Shaping a nanobody against an Oscillospiraceae protein

Our target was a large polyvalent protein associated domain-containing protein from Oscillospiraceae, possibly just one domain of it. The site lay mostly on helices, with neighboring loops and a bit of strand.

The target sequence was: MKVEFTFDKEQIQQYGYTVDAVKQTILRGFVAKGLRCTSDDEPMTFTDSGHKEDFSNMWAILMALLRTDWFPKFAASCTWYDDDGTQEDVLSQAWKIQRQKMA

The binder, a nanobody of 123 residues, began as: QLQLVESGGGLVQAGGSLRLSCTASGFAIAMGWFRQGPGKEREFVASIYWIGDTTNYADSVKGRFTISRDNAKNTLYLQMNSLKSEDTAVYYCAAQTESKLRLPQDEDAYDYWGKGTRVTVSS

Structure prediction before any mutation:
Amino acid sequence: MKVEFTFDKEQIQQYGYTVDAVKQTILRGFVAKGLRCTSDDEPMTFTDSGHKEDFSNMWAILMALLRTDWFPKFAASCTWYDDDGTQEDVLSQAWKIQRQKMA
Amino acid sequence: QLQLVESGGGLVQAGGSLRLSCTASGFAIAMGWFRQGPGKEREFVASIYWIGDTTNYADSVKGRFTISRDNAKNTLYLQMNSLKSEDTAVYYCAAQTESKLRLPQDEDAYDYWGKGTRVTVSS
Repeated sequence: MKVEFTFDKEQIQQYGYTVDAVKQTILRGFVAKGLRCTSDDEPMTFTDSGHKEDFSNMWAILMALLRTDWFPKFAASCTWYDDDGTQEDVLSQAWKIQRQKMA
Repeated sequence: QLQLVESGGGLVQAGGSLRLSCTASGFAIAMGWFRQGPGKEREFVASIYWIGDTTNYADSVKGRFTISRDNAKNTLYLQMNSLKSEDTAVYYCAAQTESKLRLPQDEDAYDYWGKGTRVTVSS
């Protein structure tokens, strides 16, 4: 299992942040759960480490990122890859999260 | 419960230098400096992550201020050079002990705060 991130560098800089700050924030979220960063360049990439909790931990991090005010603005793409080669567009879930906040 | 104690503040002439220190009572995965000038809201100055030594600076201090950390002493430093009257503020040390999905420039990224140390830059 893996997830790949790309970033909207212009938007990040327009809001007064840096790409490195955005990347490091995401990195620390994954590392805190024992998940591997296999690339810190674009696409920034994380994989499971073979633990049975890794799937739920990775998705908990992704859902938490979607709930922030900054991640949906600053991510250009976020793609989940299952072990069978299927893909999911994680950013497409943002509308569900926004609807829950408005309810 | 993490405690943060700042030191090194004082009066300095414009163009001068000052070094702030912040001692933490335990481990922090990220630390930063914020400041509040007279009549202003508190603003981000600089941050450092323990892993990778990644630093972030506010544009107003880039090239003049340097953040660093001595992990063996749990001590954060801010070296302030080429000081200007606009740098007059109370400087606060801040720390994050658990991973959050908050950006280091934002105050809500940090769980623990020192009481601050006053820096006055005279012209």

All structures here were modeled, so read every effect on binding as a prediction. Residues were numbered sequentially along each chain, not by an antibody scheme. A script made each variant by swapping binder residues in the parent sequence, meaning the best design so far.

We began with p.Thr54His/p.Leu103Phe, in the binding loops CDR2 and CDR3. The starting nanobody had no reliable placement on the target, so neither old residue had contacts to assign. By the model, the variant was less likely to bind. It had no reliable placement either, leaving the result unexplained.

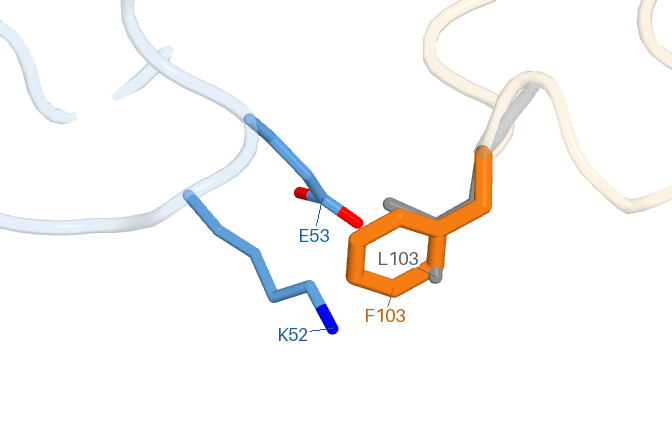
The p.Leu103Phe swap, with the old binder laid onto the new pose, shows the old side chain in gray, the new in orange, and target Lys52 and Glu53 in blue. The close-ups each come from a single predicted structure, whose polar contacts are dashed; the text goes by what most predictions agree on, which may be fewer bonds.

Next, p.Ala30Leu enlarged a CDR1 alanine, again with no trustworthy contacts beforehand. This variant was more likely to bind, by the model, and became the parent sequence. The nanobody now had a defined pose, yet Leu30 made no consistent contact with the target. It may have influenced the loop's shape, but its contacts did not explain the gain.

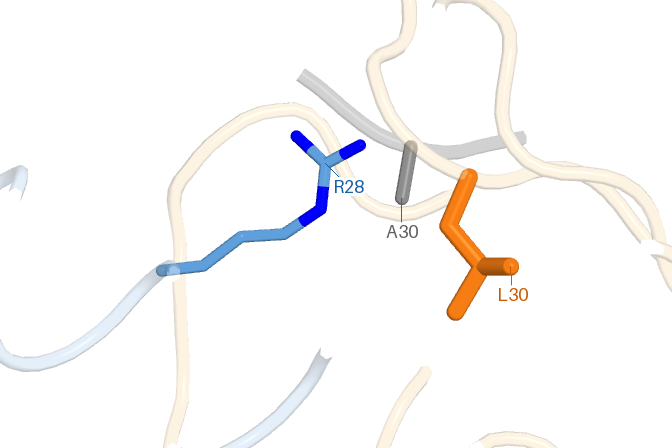
The p.Ala30Leu swap is shown with target Arg28.

In p.Arg102Lys/p.Leu103Tyr, two CDR3 neighbors changed. Arg102 had formed a salt bridge with target Asp69, while Leu103 had nestled among target Tyr17, Val22, Thr25, Trp70 and Phe74. The model judged binding far less likely, and the pose became uncertain. Lysine kept the charge but not arginine's broad hydrogen-bonding tip, and tyrosine brought bulk and a hydroxyl to a largely hydrophobic pocket. Either could have hurt.

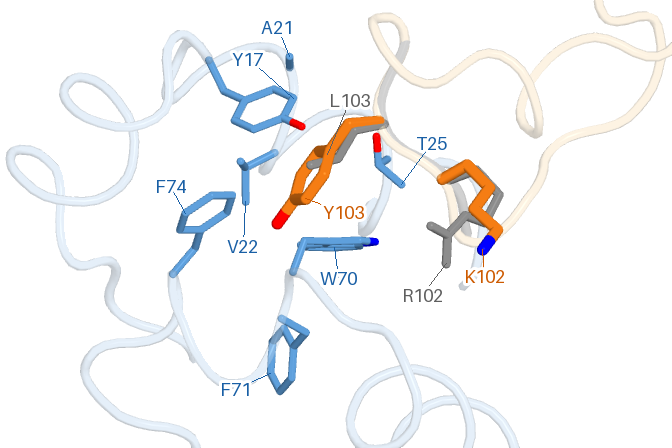
The p.Arg102Lys/p.Leu103Tyr variant is laid onto the earlier pose, with target Tyr17, Val22, Trp70 and Phe74.

The variant p.Asn56Asp/p.Leu103Glu replaced that same leucine and an asparagine that had grazed target Thr18 and Ala21. It came out far less likely to bind in the model, with no dependable pose. Burying a charged glutamate among hydrophobic side chains would be costly, though the aspartate may have contributed.

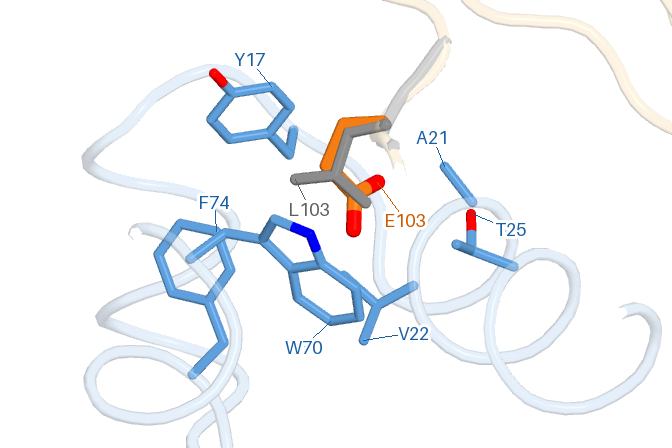
The p.Leu103Glu swap is overlaid on the earlier pose, near target Tyr17, Val22, Trp70 and Phe74.

With p.Arg102Asn/p.Leu103Trp, we returned to the arginine paired with target Asp69 and the leucine in the pocket. Predicted binding was far less likely, and the nanobody's position was unresolved. Neutral asparagine could not form a salt bridge, and tryptophan may have been too large.

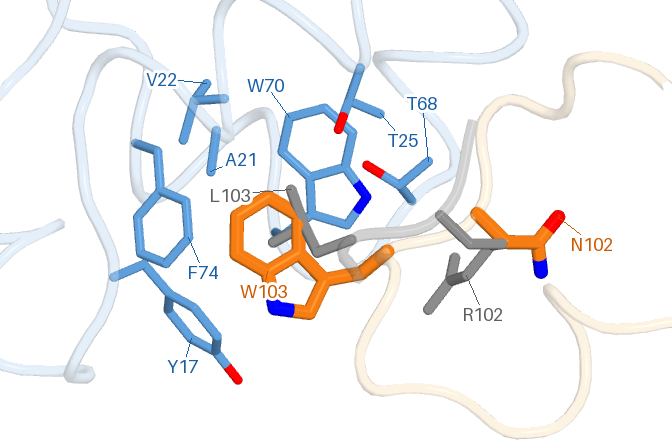
The p.Arg102Asn/p.Leu103Trp swaps appear with target Tyr17, Thr25, Thr68 and Trp70.

Then p.Leu103Pro/p.Gln105Leu changed the pocket leucine along with Gln105, which had hydrogen-bonded to the backbone of target Gly16 and rested against target Tyr17. The model found this variant far less likely to bind and could not place it securely. A leucine side chain could not supply that hydrogen bond, and proline probably offered the pocket less surface.

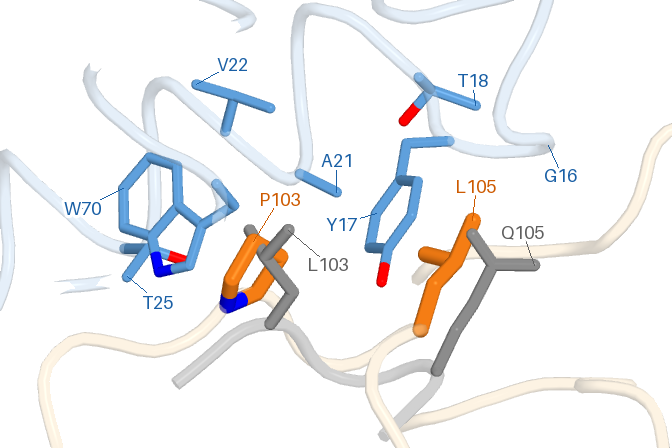
The p.Leu103Pro/p.Gln105Leu swaps are drawn with target Gly16, Tyr17, Val22 and Trp70.

Before p.Tyr49Asn/p.Pro104Met, Tyr49 had lain against target Arg28, and Pro104 against target Ala21. These swaps made binding far less likely, by the model, and left no clear pose. Losing proline's rigidity may have loosened CDR3, but the two effects could not be separated.

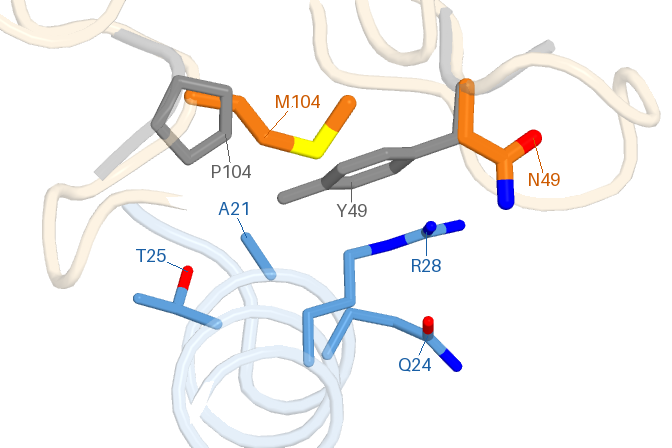
The p.Tyr49Asn/p.Pro104Met variant is laid onto the earlier pose, with target Ala21, Gln24, Thr25 and Arg28.

The pair p.Tyr49Phe/p.Leu101Ile altered the tyrosine beside target Arg28 and a leucine that had contacted target Ala64 and Leu65 while its backbone hydrogen-bonded to target Trp70. By the model, the variant was far less likely to bind. No convincing pose remained, although both swaps were chemically modest. Isoleucine's branching near the backbone, or the missing tyrosine hydroxyl, might have been responsible.

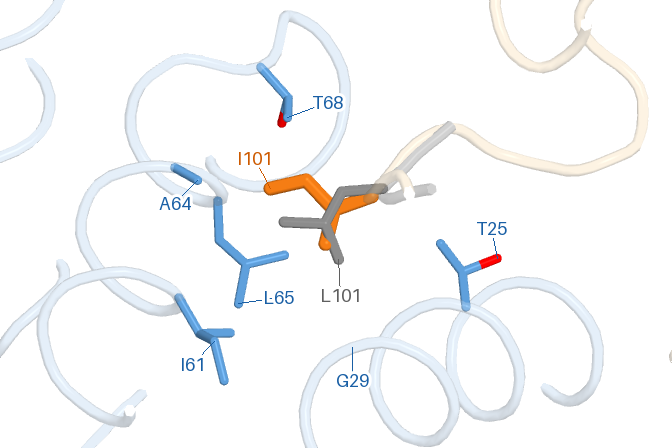
The p.Leu101Ile swap is shown with target Ile61, Ala64, Leu65 and Thr68.

In p.Thr54Ile/p.Asp106Gln, the old threonine had only brushed target Asp20 and Gln24, whereas the aspartate had hydrogen-bonded to target Tyr17. The model rated the variant less likely to bind, and its placement was doubtful. Perhaps isoleucine suited those polar neighbors poorly, or glutamine was a weaker partner for the tyrosine.

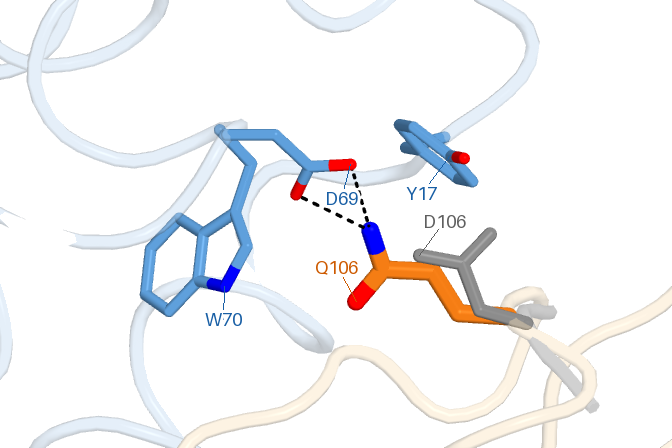
The p.Asp106Gln swap appears with target Tyr17, Asp69 and Trp70.

The single swap p.Gly52Arg replaced a CDR2 glycine that had no lasting contact with the target. Binding became far less likely in the model. With no reliable pose, contacts offered no explanation, though the loop as it then stood may have lacked room for a long side chain.

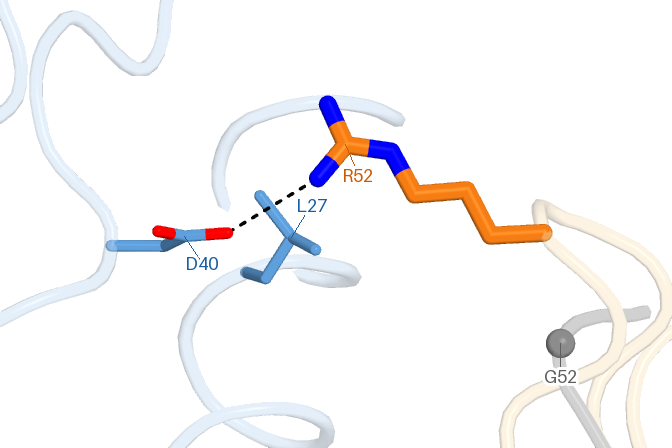
The p.Gly52Arg swap is drawn with target Leu27 and Asp40.

The parent sequence, still carrying only p.Ala30Leu, next received p.Tyr49Ser/p.Thr54Ser. Tyr49 had leaned on target Arg28, and Thr54 had skimmed target Asp20 and Gln24. This variant was far more likely to bind, by the model, and both swaps were carried forward. Ser49 made only glancing contact with target Gln24 and Arg28, while Ser54 settled against that glutamine. Elsewhere, binder Leu30 now met target Arg28, and binder Ile51 met target Leu27 and Arg28. Smaller side chains plausibly let these hydrophobic neighbors reach the helix, though neither swap could be credited alone.

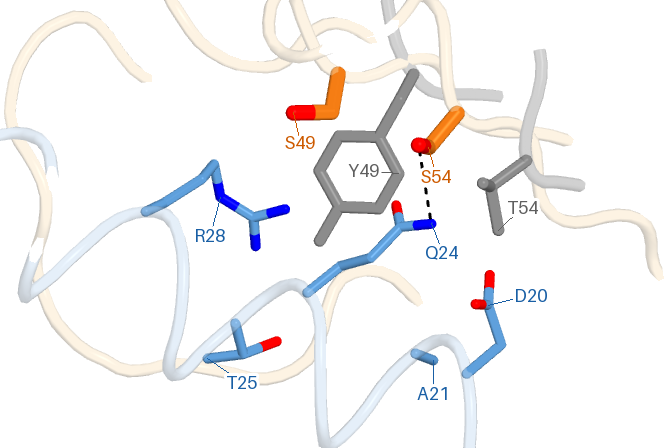
The p.Tyr49Ser/p.Thr54Ser swaps are shown with target Asp20, Gln24 and Arg28.

On this new parent sequence, p.Arg102Asp reversed the charge of the residue bridging to target Asp69. The model made it far less likely to bind. Asp102 lost the salt bridge and merely grazed target Thr25, Arg28 and Trp70. As a lone swap, it suggested that arginine's charge and reach mattered opposite the acidic target residue.

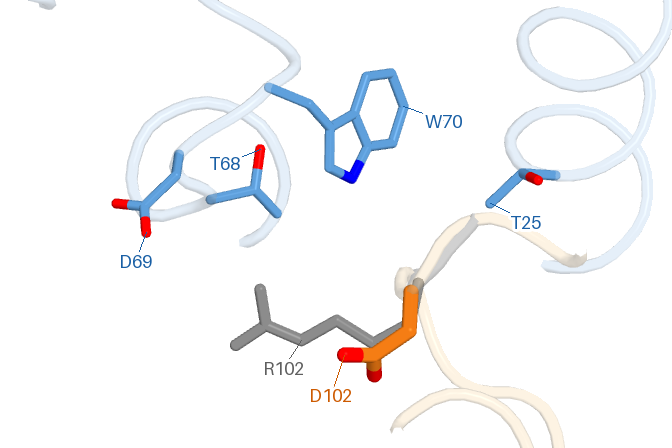
The p.Arg102Asp swap appears with target Thr25, Thr68, Asp69 and Trp70.

For p.Gln96Glu/p.Asp106Glu, the old glutamine had lightly touched target Arg28, and the aspartate had both hydrogen-bonded to and rested on target Tyr17. The variant was predicted to be less likely to bind. Glu96 gained a salt bridge to target Arg28, and Glu106 kept both tyrosine contacts. However, binder Arg102 lost its bridge to target Asp69, and binder Leu103 lost contact with target Phe74. CDR3 apparently shifted, at a cost the new ion pair did not repay.

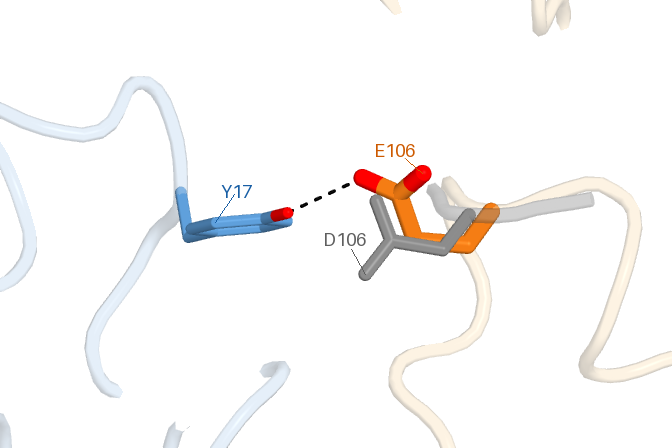
The p.Asp106Glu swap is drawn with target Tyr17.

Then came p.Trp50Met/p.Leu101Ser. Trp50 had pressed on target Val31, and Leu101 on target Ala64 and Leu65, with its backbone bonded to target Trp70. Binding was far less likely, by the model, and no firm pose emerged. Small, polar serine probably could not cover the leucine's hydrophobic patch, although methionine's share was unknown.

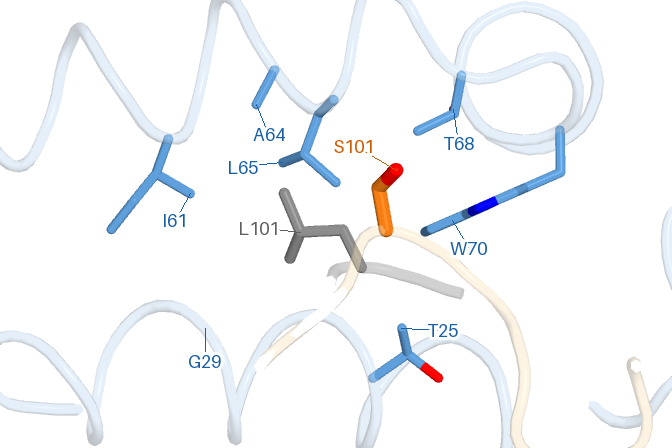
The p.Leu101Ser swap is overlaid on the earlier pose, with target Ala64, Leu65 and Trp70.

The variant p.Trp50Ser/p.Gly52Arg changed the tryptophan on target Val31 and the glycine that still lacked a regular partner. The model found it more likely to bind, so it became the parent sequence. Ser50 made no persistent contact, but Arg52 lay along target Leu27 and formed a salt bridge with target Asp40. Binder Asn56 also gained a hydrogen bond to target Gln24. Recall that this same arginine had fared badly before. Removing the bulky tryptophan may have made room for it, although the serines at binder positions 49 and 54 had also arrived since then.

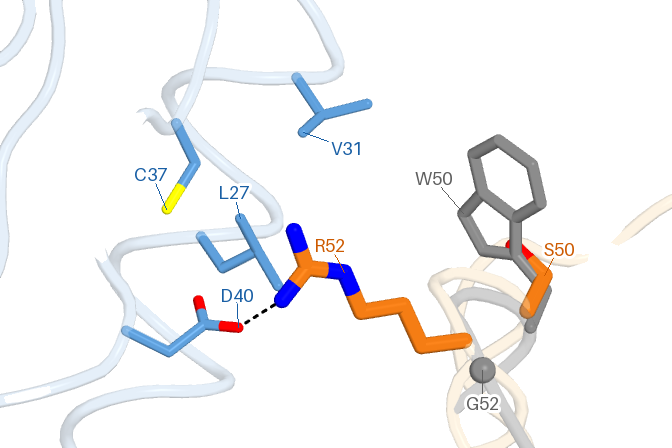
The p.Trp50Ser/p.Gly52Arg swaps are shown with target Leu27, Val31, Cys37 and Asp40.

In p.Ser49Ala/p.Leu103Phe, the serine had just brushed target Arg28, and the leucine had occupied its usual pocket. This variant was less likely to bind, by the model. Both new residues kept their predecessors' partners. Binder Leu101 gained contact with target Thr68, and binder Arg102 a backbone hydrogen bond to target Arg28. But binder Ile29 came off that target arginine, and binder Asn56 and Pro104 came off target Ala21. The larger ring may have fitted only by displacing its neighbors.

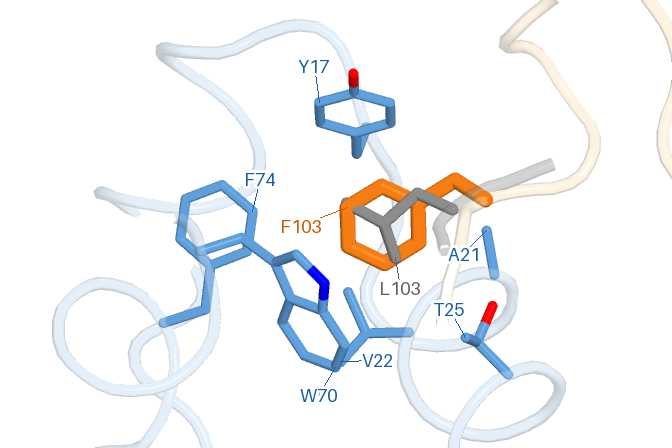
The p.Leu103Phe swap appears with target Tyr17, Ala21, Val22, Thr25, Trp70 and Phe74.

On its own, p.Leu103Pro replaced the leucine held among target Tyr17, Val22, Thr25, Trp70 and Phe74. The model judged binding less likely. Of those target partners, proline kept only Tyr17 and Trp70, and binder Gln105 lost its hydrogen bond to the backbone of target Gly16. Proline seemed too short for the pocket and may have bent the loop as well.

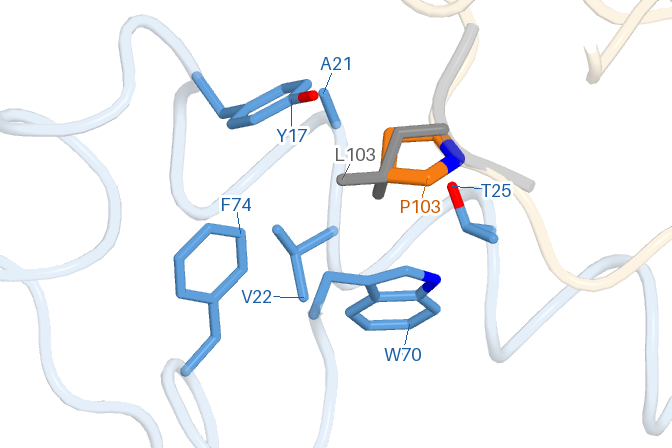
The p.Leu103Pro swap is drawn with target Tyr17, Val22, Thr25, Trp70 and Phe74.

The best design overall was therefore p.Ala30Leu/p.Tyr49Ser/p.Trp50Ser/p.Gly52Arg/p.Thr54Ser. By the model, it was far more likely to bind than the starting nanobody, and its interface was predicted with confidence.

Its sequence was: QLQLVESGGGLVQAGGSLRLSCTASGFAILMGWFRQGPGKEREFVASISSIRDSTNYADSVKGRFTISRDNAKNTLYLQMNSLKSEDTAVYYCAAQTESKLRLPQDEDAYDYWGKGTRVTVSS

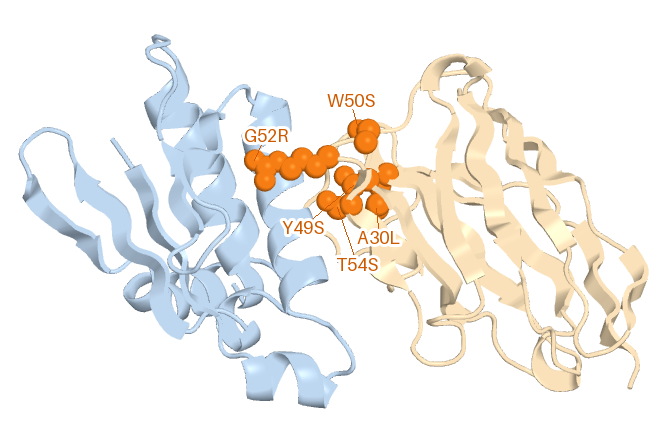
The final complex shows the target in pale blue and the binder in pale orange, with side chains that differ from the start as orange spheres.

So what did this target want from a binder? In CDR3, the predictions favored the residues already there: Leu101 on target Ala64 and Leu65, a positive Arg102 opposite target Asp69, and a medium-sized hydrophobic Leu103 in the pocket lined by target Tyr17, Trp70 and Phe74. Beside them, binder Pro104 covered target Ala21, while the polar Gln105 and Asp106 hydrogen-bonded to target Gly16 and Tyr17.

In and around the other loops, the predictions favored hydrophobic Ile29, Leu30 and Ile51 against the target helix bearing Leu27, Arg28 and Val31. They also favored small serines at binder positions 49, 50 and 54, with Ser54 and Asn56 meeting target Gln24 and, in that trimmed setting, Arg52 reaching target Asp40.

The predictions argued against a negative charge at binder position 102, an arginine at 52 while its bulkier neighbors remained, and aromatic, acidic or proline replacements at 103, though most of those were tried only alongside another swap. They also disfavored new contacts that came at the expense of the existing CDR3 fit.